The target in these notes is tropomyosin from the sunflower, *Helianthus annuus*, though the chain shown may be only one domain of it. Tropomyosins are best known as long coiled-coil proteins that lie along actin filaments. Everything below, structures and binding outcomes alike, was computed from modelled complexes of target and binder, not measured, and whether any of these designs really binds is unknown.

The target chain reads: MFAACNEIMNLKARIKELKKSEADYKDKYEEAKSHRERVEVLQVELSQQIISNDKDLADKDVEIVELKNRLHEAQENLESERQKSDSLEIDLAAEKVKAETVEEARKVSQAALNFAQENYAEVQSTVDPLITDLG

The site is a stretch of helix running roughly from T101 to L134. The face it offers is mostly small and greasy, with alanines, valines and leucines, plus one prominent aromatic, Y120. Polar and charged residues such as E103, R106, S109 and Q117 are mixed in.

The starting binder, a minibinder of 87 residues, reads: GREEKLRLIREIMEYLRQILRLAEEFVAQVAIVARVYRRIKAAGDDNELKRRLLRELLREMDKLKEILRRIVETVAKQAAVIEELRQ

Predicted starting complex, target first:
């Protein structure tokens, strides 16, 4: 009788400990499940952010290429306009030299005429008294 | 255009050369007139010689006047071409 009563009490204590352990495992399972569900939500959110960032980076890459092309075209246009400006400066200088040459020719021609007119008047003034005296 | 302007410039320069040639002829003719004048002054009392030299002087003066007329005319022609170029 004493050995059987003592074994029954030990078995009852062991069952109580196993039920407590089972409850503790259930609580830990539910906590781990909740943590897993939170991790799954964060993984979806992170995946959506990664997809969005990848799209933004791809869009920026396209913009960079477009801006590089526009810069290159602007640089070519600027060089073309510089070359046109340089050519016009040379042409303008040449036209100025031509105009100066023509004006100098005009001045030399007028000086020659003035010289001839003045000398003719002097010769006439010298000769006229003689013509009058002999006439 | 450019070819027409170059043609006009060449004409202007050719008139300049002609004017300068005429100016040289003018100076040479002045020297001729001066020599006849000096011969008249040196003739003393020989009135017949003086009258002959006076007629020569008048002829040489007419030649001088003609050279001047050609200079005036050529300068006027050059001025007309310069005006055409400047339009």
């Amino acid at each position: 009788m004493f050995a059987a009563c003592n074994e029954i009490m030990n078995l009852k204590a062991r069952i109580k400990e196993l039920k407590k352990s089972e409850a503790d495992y259930k609580d830990k399972y539910e906590e781990a499940k909740s943590h897993r569900e939170r991790v799954e939500v964060l993984q979806v959110e992170l995946s959506q952010q990664i997809i969005s960032n990848d799209k933004d980076l791809a869009d920026k890459d396209v913009e960079i290429v477009e801006l590089k092309n526009r810069l290159h075209e602007a640089q070519e246009n600027l060089e073309s306009e510089r070359q046109k400006s340089d050519s016009l400066e040379i042409d303008l200088a040449a036209e100025k030299v031509k105009a100066e040459t023509v004006e100098e020719a005009r001045k030399v021609s007028q000086a020659a005429l003035n010289f001839a007119q003045e000398n003719y008047a002097e010769v006439q003034s010298t000769v006229d008294p003689l013509i009058t005296d002999l006439g | 255009g450019r070819e027409e302007k170059l043609r006009l410039i060449r004409e202007i320069m050719e008139y300049l050369r002609q004017i300068l040639r005429l100016a040289e002829e003018f100076v040479a003719q002045v020297a001729i007139v001066a020599r006849v004048y000096r011969r008249i002054k040196a003739a003393g009392d020989d009135n017949e010689l003086k009258r002959r030299l006076l007629r020569e002087l008048l002829r040489e003066m007419d030649k001088l006047k003609e050279i001047l007329r050609r200079i005036v005319e050529t300068v006027a022609k050059q001025a007309a071409v310069i005006e055409e170029l400047r339009q």

Two of its helices lie against the target. In the starting model, helix 1 used I12, L16, I19, F26 and Y37, among others, and helix 2 used L57, M61, L64, L68 and V75. The trials below changed one residue at a time, each starting from the baseline, meaning the best design so far.

Trial 1 made the edit M61L on helix 2. Variant M61L, scored against the target: a predicted loss in affinity, so the baseline stayed as it was. In the baseline, the binder's M61 rested on the target's V123. For L61 the model gave no pose firm enough to read contacts from, so the contacts cannot explain the loss. Leucine is also greasy, but it is branched and less flexible than methionine, which may have mattered.

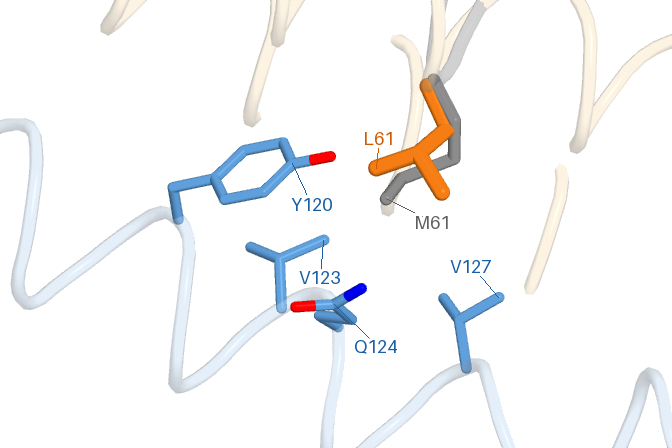
Close-up of M61L, laid onto the earlier design's pose, with the old side chain in gray, the new one in orange and the target's Y120, V123, Q124 and V127 in blue. The close-ups each come from a single predicted structure, whose polar contacts are dashed; the text goes by what most predictions agree on, which may be fewer bonds.

Trial 2 made the edit L57I, also on helix 2. After L57I, the binder likely binds more loosely, by the prediction, and the baseline was kept. L57 had sat against the target's V127. Again no trustworthy pose came back for the variant. The two side chains are equally greasy and equal in size, so only the shape differed, and the contacts do not say why that should cost anything.

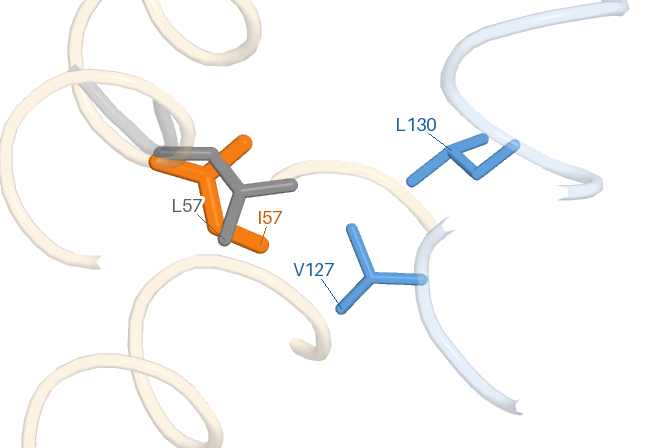
Close-up of L57I, laid onto the earlier design's pose, with the target's V127 and L130 drawn.

Trial 3 made the edit V72E on helix 2. The V72E substitution enhances affinity for the target by a large margin, according to the prediction, and it became the new baseline. V72 had only grazed the target's L113, whereas E72 lay firmly against it. On helix 1, the binder's M13 also picked up a contact with the target's T101. A plausible reason is that glutamate's longer chain reached L113 while its charged end suited a partly polar neighborhood.

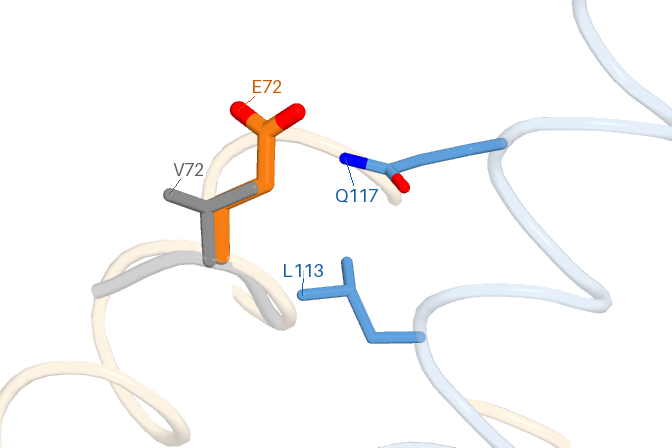
Close-up of V72E, with the target's L113 and Q117 drawn.

Trial 4 returned to the same position with the edit E72I. The interface with the target after E72I is plausibly much less stable, and the baseline, with E72, was retained. The contact with the target's L113 shrank to a light touch on L113 and Q117. Like the original valine, isoleucine is greasy and branched, and it gained no real hold here. Taken together, the two trials suggest that this spot favors a longer, polar side chain.

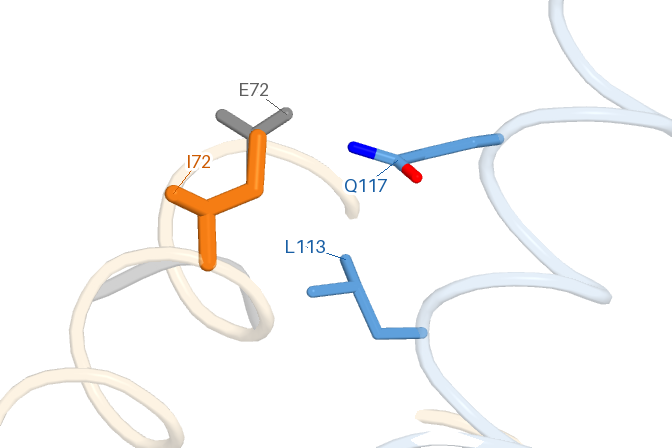
Close-up of E72I, with the target's L113 and Q117 drawn.

Trial 5 made the edit I9K, near the start of helix 1. With I9K applied, binding to the target is presumably enhanced, and the edit joined V72E in the new baseline. I9 had leaned on the target's K98; K9 left it and made only slight contact with V102. Elsewhere in the binder, M13 gained the target's A105, E72 gained a hydrogen bond to Q117, and L16 lost S109. K9 itself did little, so the gain may lie in these shifts, or in having a charged residue rather than a greasy one at a spot with little to cover.

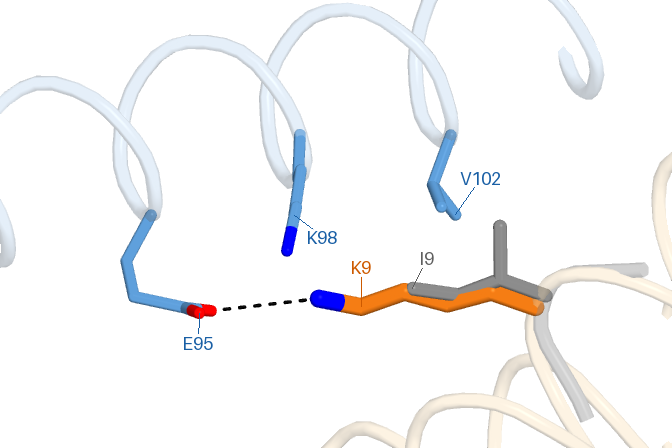
Close-up of I9K, with the target's E95, K98 and V102 drawn.

Trial 6 made the edit L68S on helix 2. My guess, following the prediction, is that L68S weakens binding severely; the baseline was unchanged. L68 had covered the target's A116, Q117 and Y120. S68 only brushed L113, A116 and Q117, and the contact with Y120 was gone. The hydrogen bond from E72 to Q117 and M13's contact with A105 went too, while F26 gained F115. Serine is small and polar, so it probably left a greasy patch uncovered.

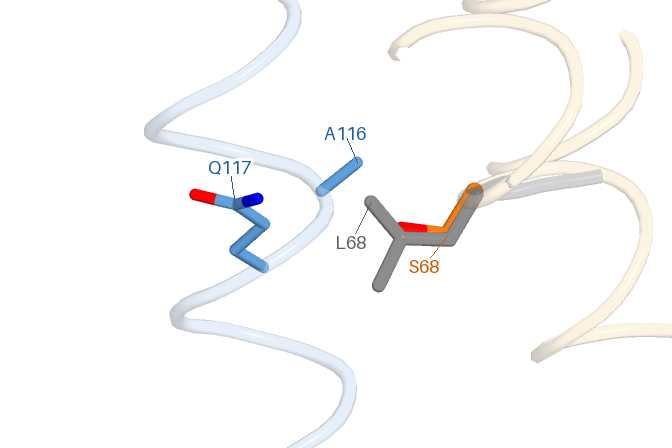
Close-up of L68S, with the old binder laid onto the new pose and the target's A116 and Q117 drawn.

Trial 7 made the edit L16K on helix 1. Variant L16K, scored against the target: no real change in predicted affinity, and the baseline stayed. Both L16 and K16 rested on the target's A105 and V108, and the binder's L20 added a contact with V108. The carbon chain of lysine is itself greasy, which may be how it stood in for leucine.

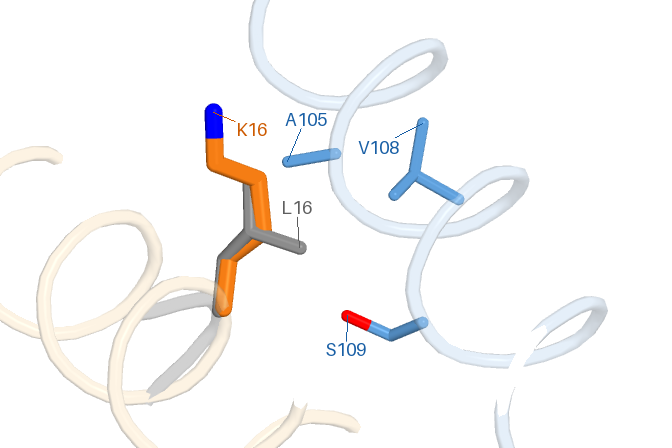
Close-up of L16K, with the target's A105, V108 and S109 drawn.

Trial 8 made the edit V75K on helix 2. After V75K, the binder likely binds more loosely, by the prediction, so the baseline was kept. V75 had touched only the target's L113. K75 touched S109, Q110 and L113 and formed a hydrogen bond to Q110, yet E72 lost its contact with L113. More contacts at the edited residue did not mean a better design. The disturbance at E72 is a possible cause.

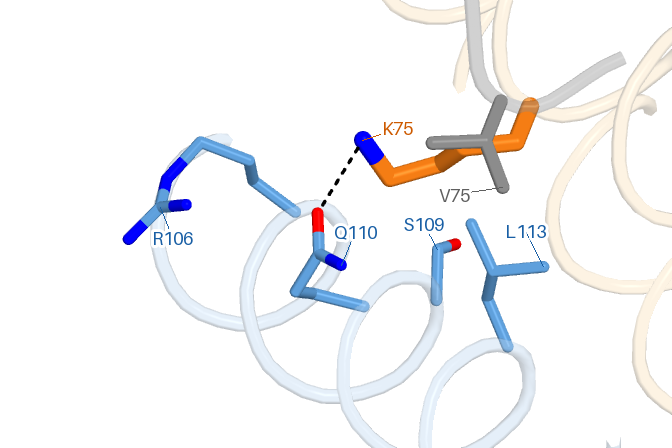
Close-up of V75K, with the target's R106, S109, Q110 and L113 drawn.

Trial 9 came back to M61 with the edit M61F. The M61F substitution reduces affinity for the target, as predicted, and the baseline held. In the current baseline, M61 lay against the target's Y120, V123, Q124 and V127, and F61 kept all four. Nearby, L54 moved from the target's I131 to L130, and I40 lost L130. A rigid, bulky ring may fit this crowded spot less easily than flexible methionine, which would also agree with the result for leucine.

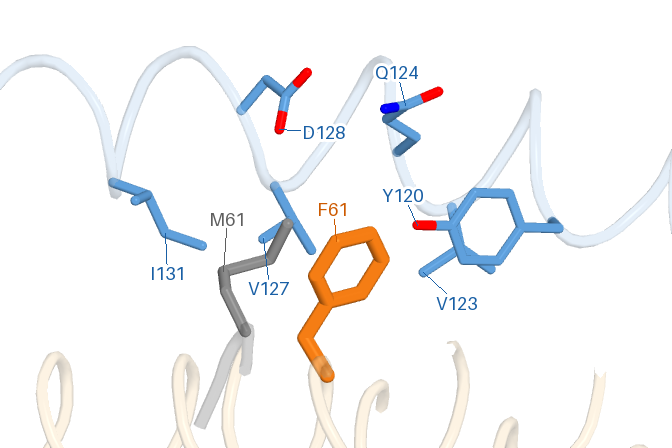
Close-up of M61F, with the target's Y120, V123, Q124, V127, D128 and I131 drawn.

Trial 10 made the edit L16R on helix 1. The interface with the target after L16R is plausibly as stable as before, and the baseline was not replaced. R16 kept the target's A105 but gave up V108, which the binder's L20 took up instead. As with lysine, a long side chain with a charged end seems to be tolerated here.

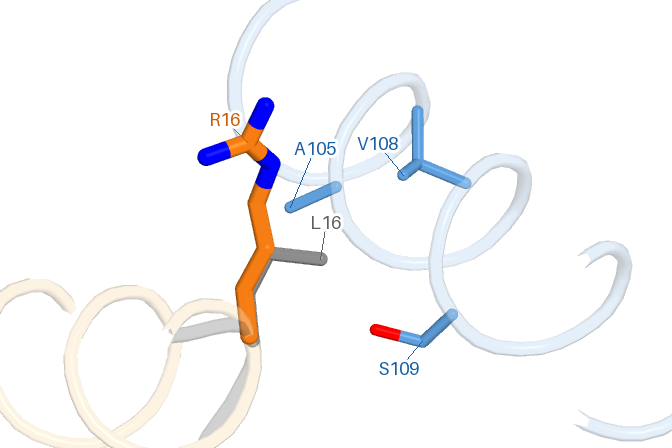
Close-up of L16R, with the target's A105, V108 and S109 drawn.

Trial 11 made the edit K65F on helix 2. With K65F applied, binding to the target is presumably greatly reduced, and the baseline stayed. K65 had rested on the target's Y120. F65 lay on E104 instead, in a pose that had shifted as a whole, and M61 lost Q124 and V127 while M13 lost A105. Swapping a charged residue for a greasy one may have favored a different way of docking.

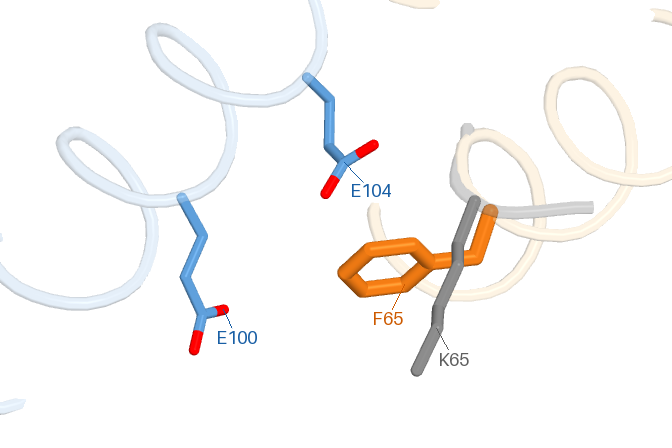
Close-up of K65F, with the old binder laid onto the new pose and the target's E100 and E104 drawn.

Trial 12 made the edit K65V at the same position. My guess, again from the prediction, is that K65V weakens binding badly; the baseline did not move. V65 still touched the target's Y120, but the pose shifted here as well. M13 lost A105, M61 lost Q124 and E72 lost L113. Keeping the local contact was evidently not enough, and losing the lysine's charge remains the simplest suspect.

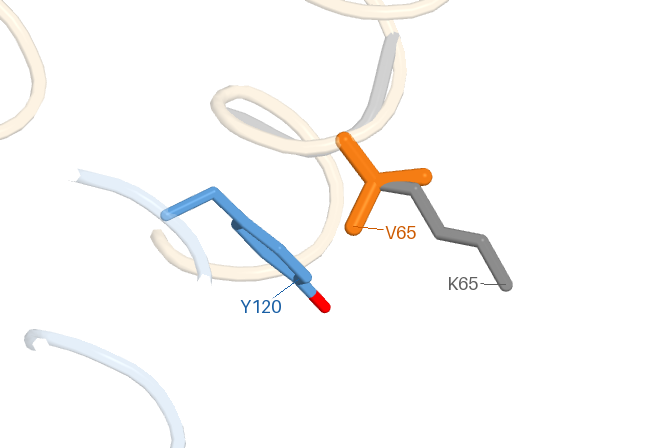
Close-up of K65V, with the old binder laid onto the new pose and the target's Y120 drawn.

Trial 13 made the edit I40V on helix 1. Variant I40V, scored against the target: no real change in predicted affinity, so the baseline was retained. Both side chains rested on the target's L130. L54 swapped I131 for L130, and K9 came up against K98, a neighbor of like charge. Valine is only slightly smaller than isoleucine and just as greasy, which fits the flat result.

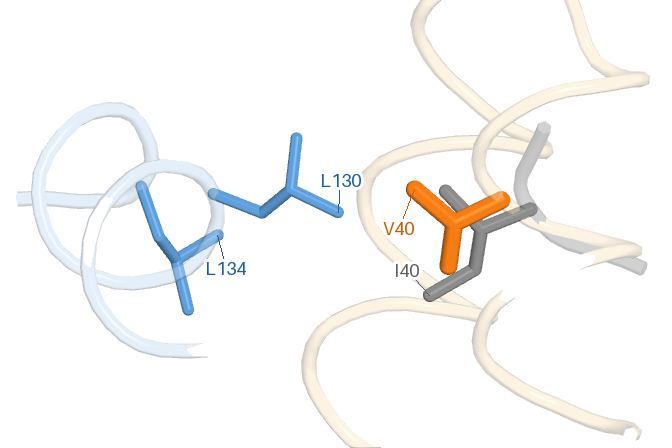
Close-up of I40V, with the target's L130 and L134 drawn.

Trial 14 made the edit I12F on helix 1. After I12F, the binder likely binds more loosely, by the prediction, and the baseline stood. I12 had touched the target's V102; F12 reached V102, A105 and R106. In exchange, M13 lost A105, and both I82 and L85 on helix 2 lost V102. The larger ring probably crowded out its neighbors.

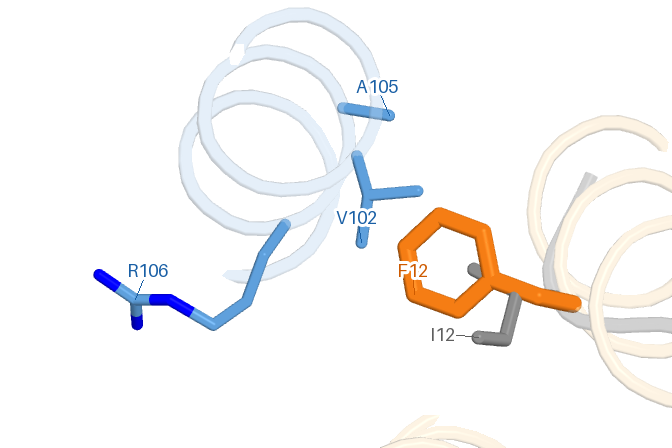
Close-up of I12F, with the target's V102, A105 and R106 drawn.

Trial 15 made the edit R86M, near the end of helix 2. The R86M substitution is neutral with respect to predicted affinity for the target, and the baseline was kept. R86 had formed a salt bridge with the target's E103 while sitting near R106, which carries the same charge. M86 rested on V102 instead. Attraction and repulsion may have largely cancelled, leaving little to lose.

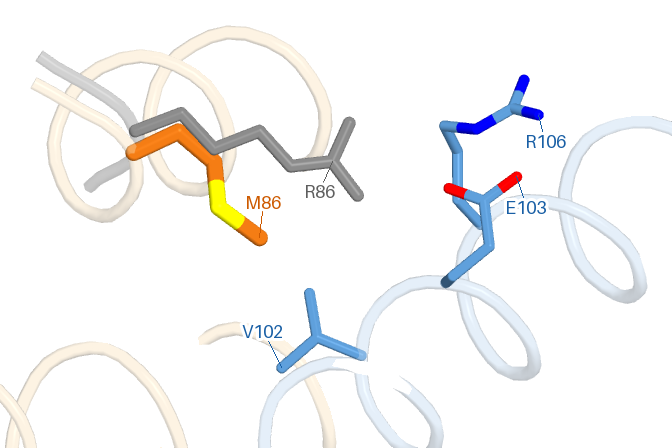
Close-up of R86M, with the target's V102, E103 and R106 drawn.

Trial 16 returned to position 57 with the edit L57S. The interface with the target after L57S is plausibly far less stable, and the baseline was unchanged. Where L57 had pressed on the target's V127, S57 scarcely reached it. M13 also lost A105, while L54 gained L130. A small polar side chain probably cannot cover a valine that leucine had covered.

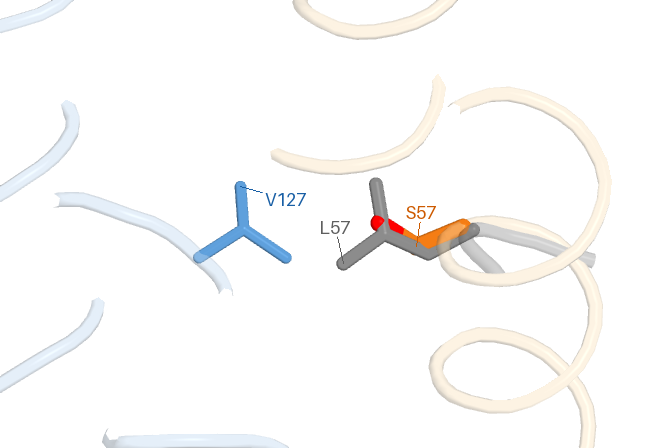
Close-up of L57S, with the old binder laid onto the new pose and the target's V127 drawn.

Trial 17 made the edit L6M, near the start of helix 1. With L6M applied, binding to the target is presumably maintained, and the baseline stayed. L6 had no lasting contact with the target; M6 found K98, while M13 lost A105. One greasy side chain replaced another at the margin of the interface, so a small effect is unsurprising.

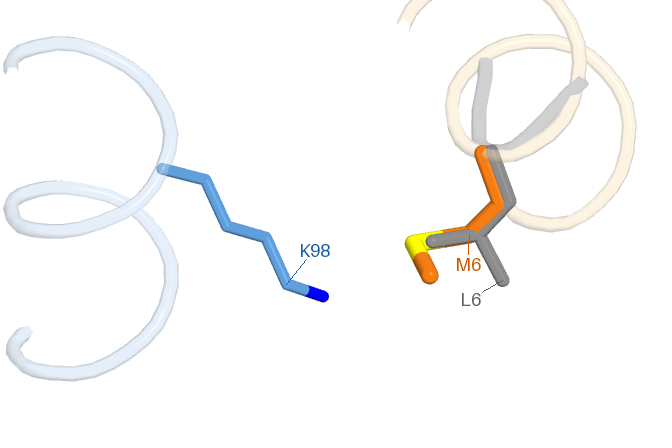
Close-up of L6M, with the target's K98 drawn.

Trial 18 made the edit L64Y on helix 2. My guess, as the prediction has it, is that L64Y weakens binding strongly; the baseline was kept. L64 had sat on the target's Y120. Y64 held Y120 and added V123, but M61 lost its own contact with Y120. The bulkier, more polar tyrosine may have pushed into space that M61 was using.

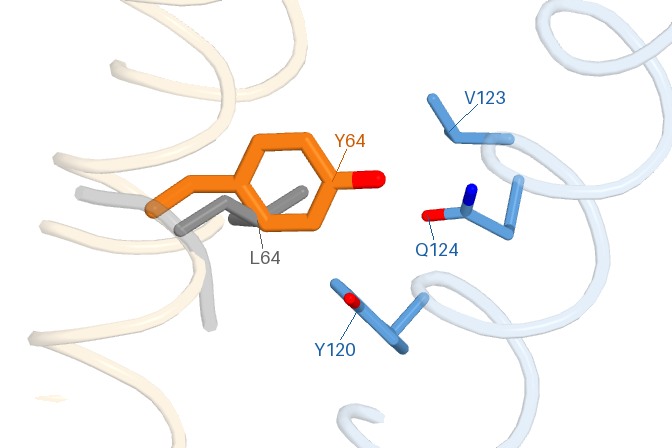
Close-up of L64Y, with the target's Y120, V123 and Q124 drawn.

Trial 19 made the edit K65I on helix 2. Variant K65I, scored against the target: a large predicted loss in affinity, and the baseline stayed to the end. I65 had no lasting contact with the target, the pose shifted, and I12 lost V102, M13 lost A105 and M61 lost Q124. Phenylalanine, valine and isoleucine all failed here, which again points toward the charged lysine.

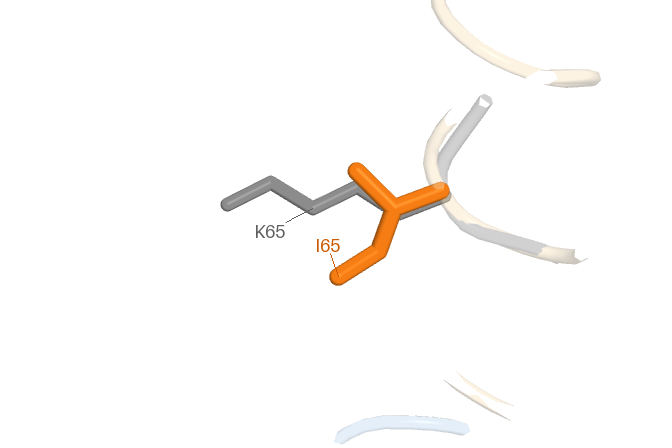
Close-up of K65I, with the old binder laid onto the new pose and no target residue near enough to be drawn.

The best design overall was therefore the start plus V72E+I9K, predicted to bind far better than the start, with a confidently modelled interface. Its sequence reads: GREEKLRLKREIMEYLRQILRLAEEFVAQVAIVARVYRRIKAAGDDNELKRRLLRELLREMDKLKEILRRIEETVAKQAAVIEELRQ

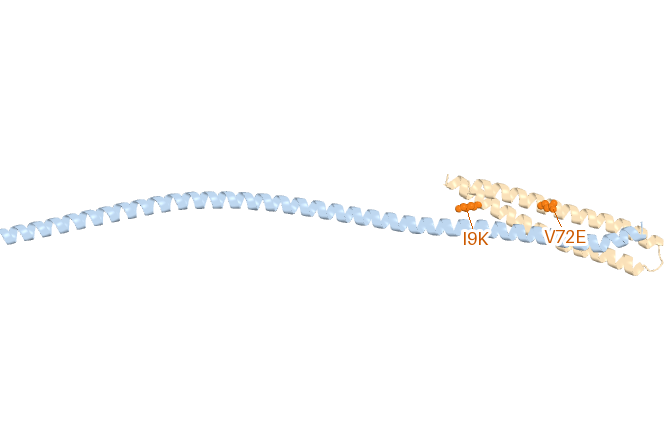
The whole final complex, with the target in pale blue, the binder in pale orange and the side chains that differ from the start shown as orange spheres.

What does this target want from a binder? The predictions favor a greasy seam along helix 2, in which L57 covers the target's V127, M61 spans Y120 to V127, L64 meets Y120 and L68 covers A116, Q117 and Y120. Serine at 57 or 68 was predicted to be very costly, so small polar residues are best avoided there. Greasiness alone was not enough, though: isoleucine at 57, leucine or phenylalanine at 61 and tyrosine at 64 all scored worse. On helix 1, I12 should stay modest in size, while I40 can become valine without apparent cost.

Beside that seam, the predictions favor some charge. Position 72 did best with glutamate, which rests on L113 and bonds to Q117, and poorly with valine or isoleucine. Position 65 favored lysine over all three greasy replacements, and position 9 favored lysine over isoleucine, though K9 itself touches little. Charge is not welcome everywhere, since lysine at 75 was predicted to be worse than valine. Positions 6, 16 and 86 look forgiving of the few changes tried.

The last lesson concerns reading contacts. Edits that gained contacts at their own position, such as V75K, I12F and L64Y, still scored worse, and each cost a neighbor a contact. Yet M13 lost A105 in neutral trials as well as poor ones, so no single lost contact settles the matter. For this target, the predictions favor a side chain that does its own job and leaves its neighbors in place.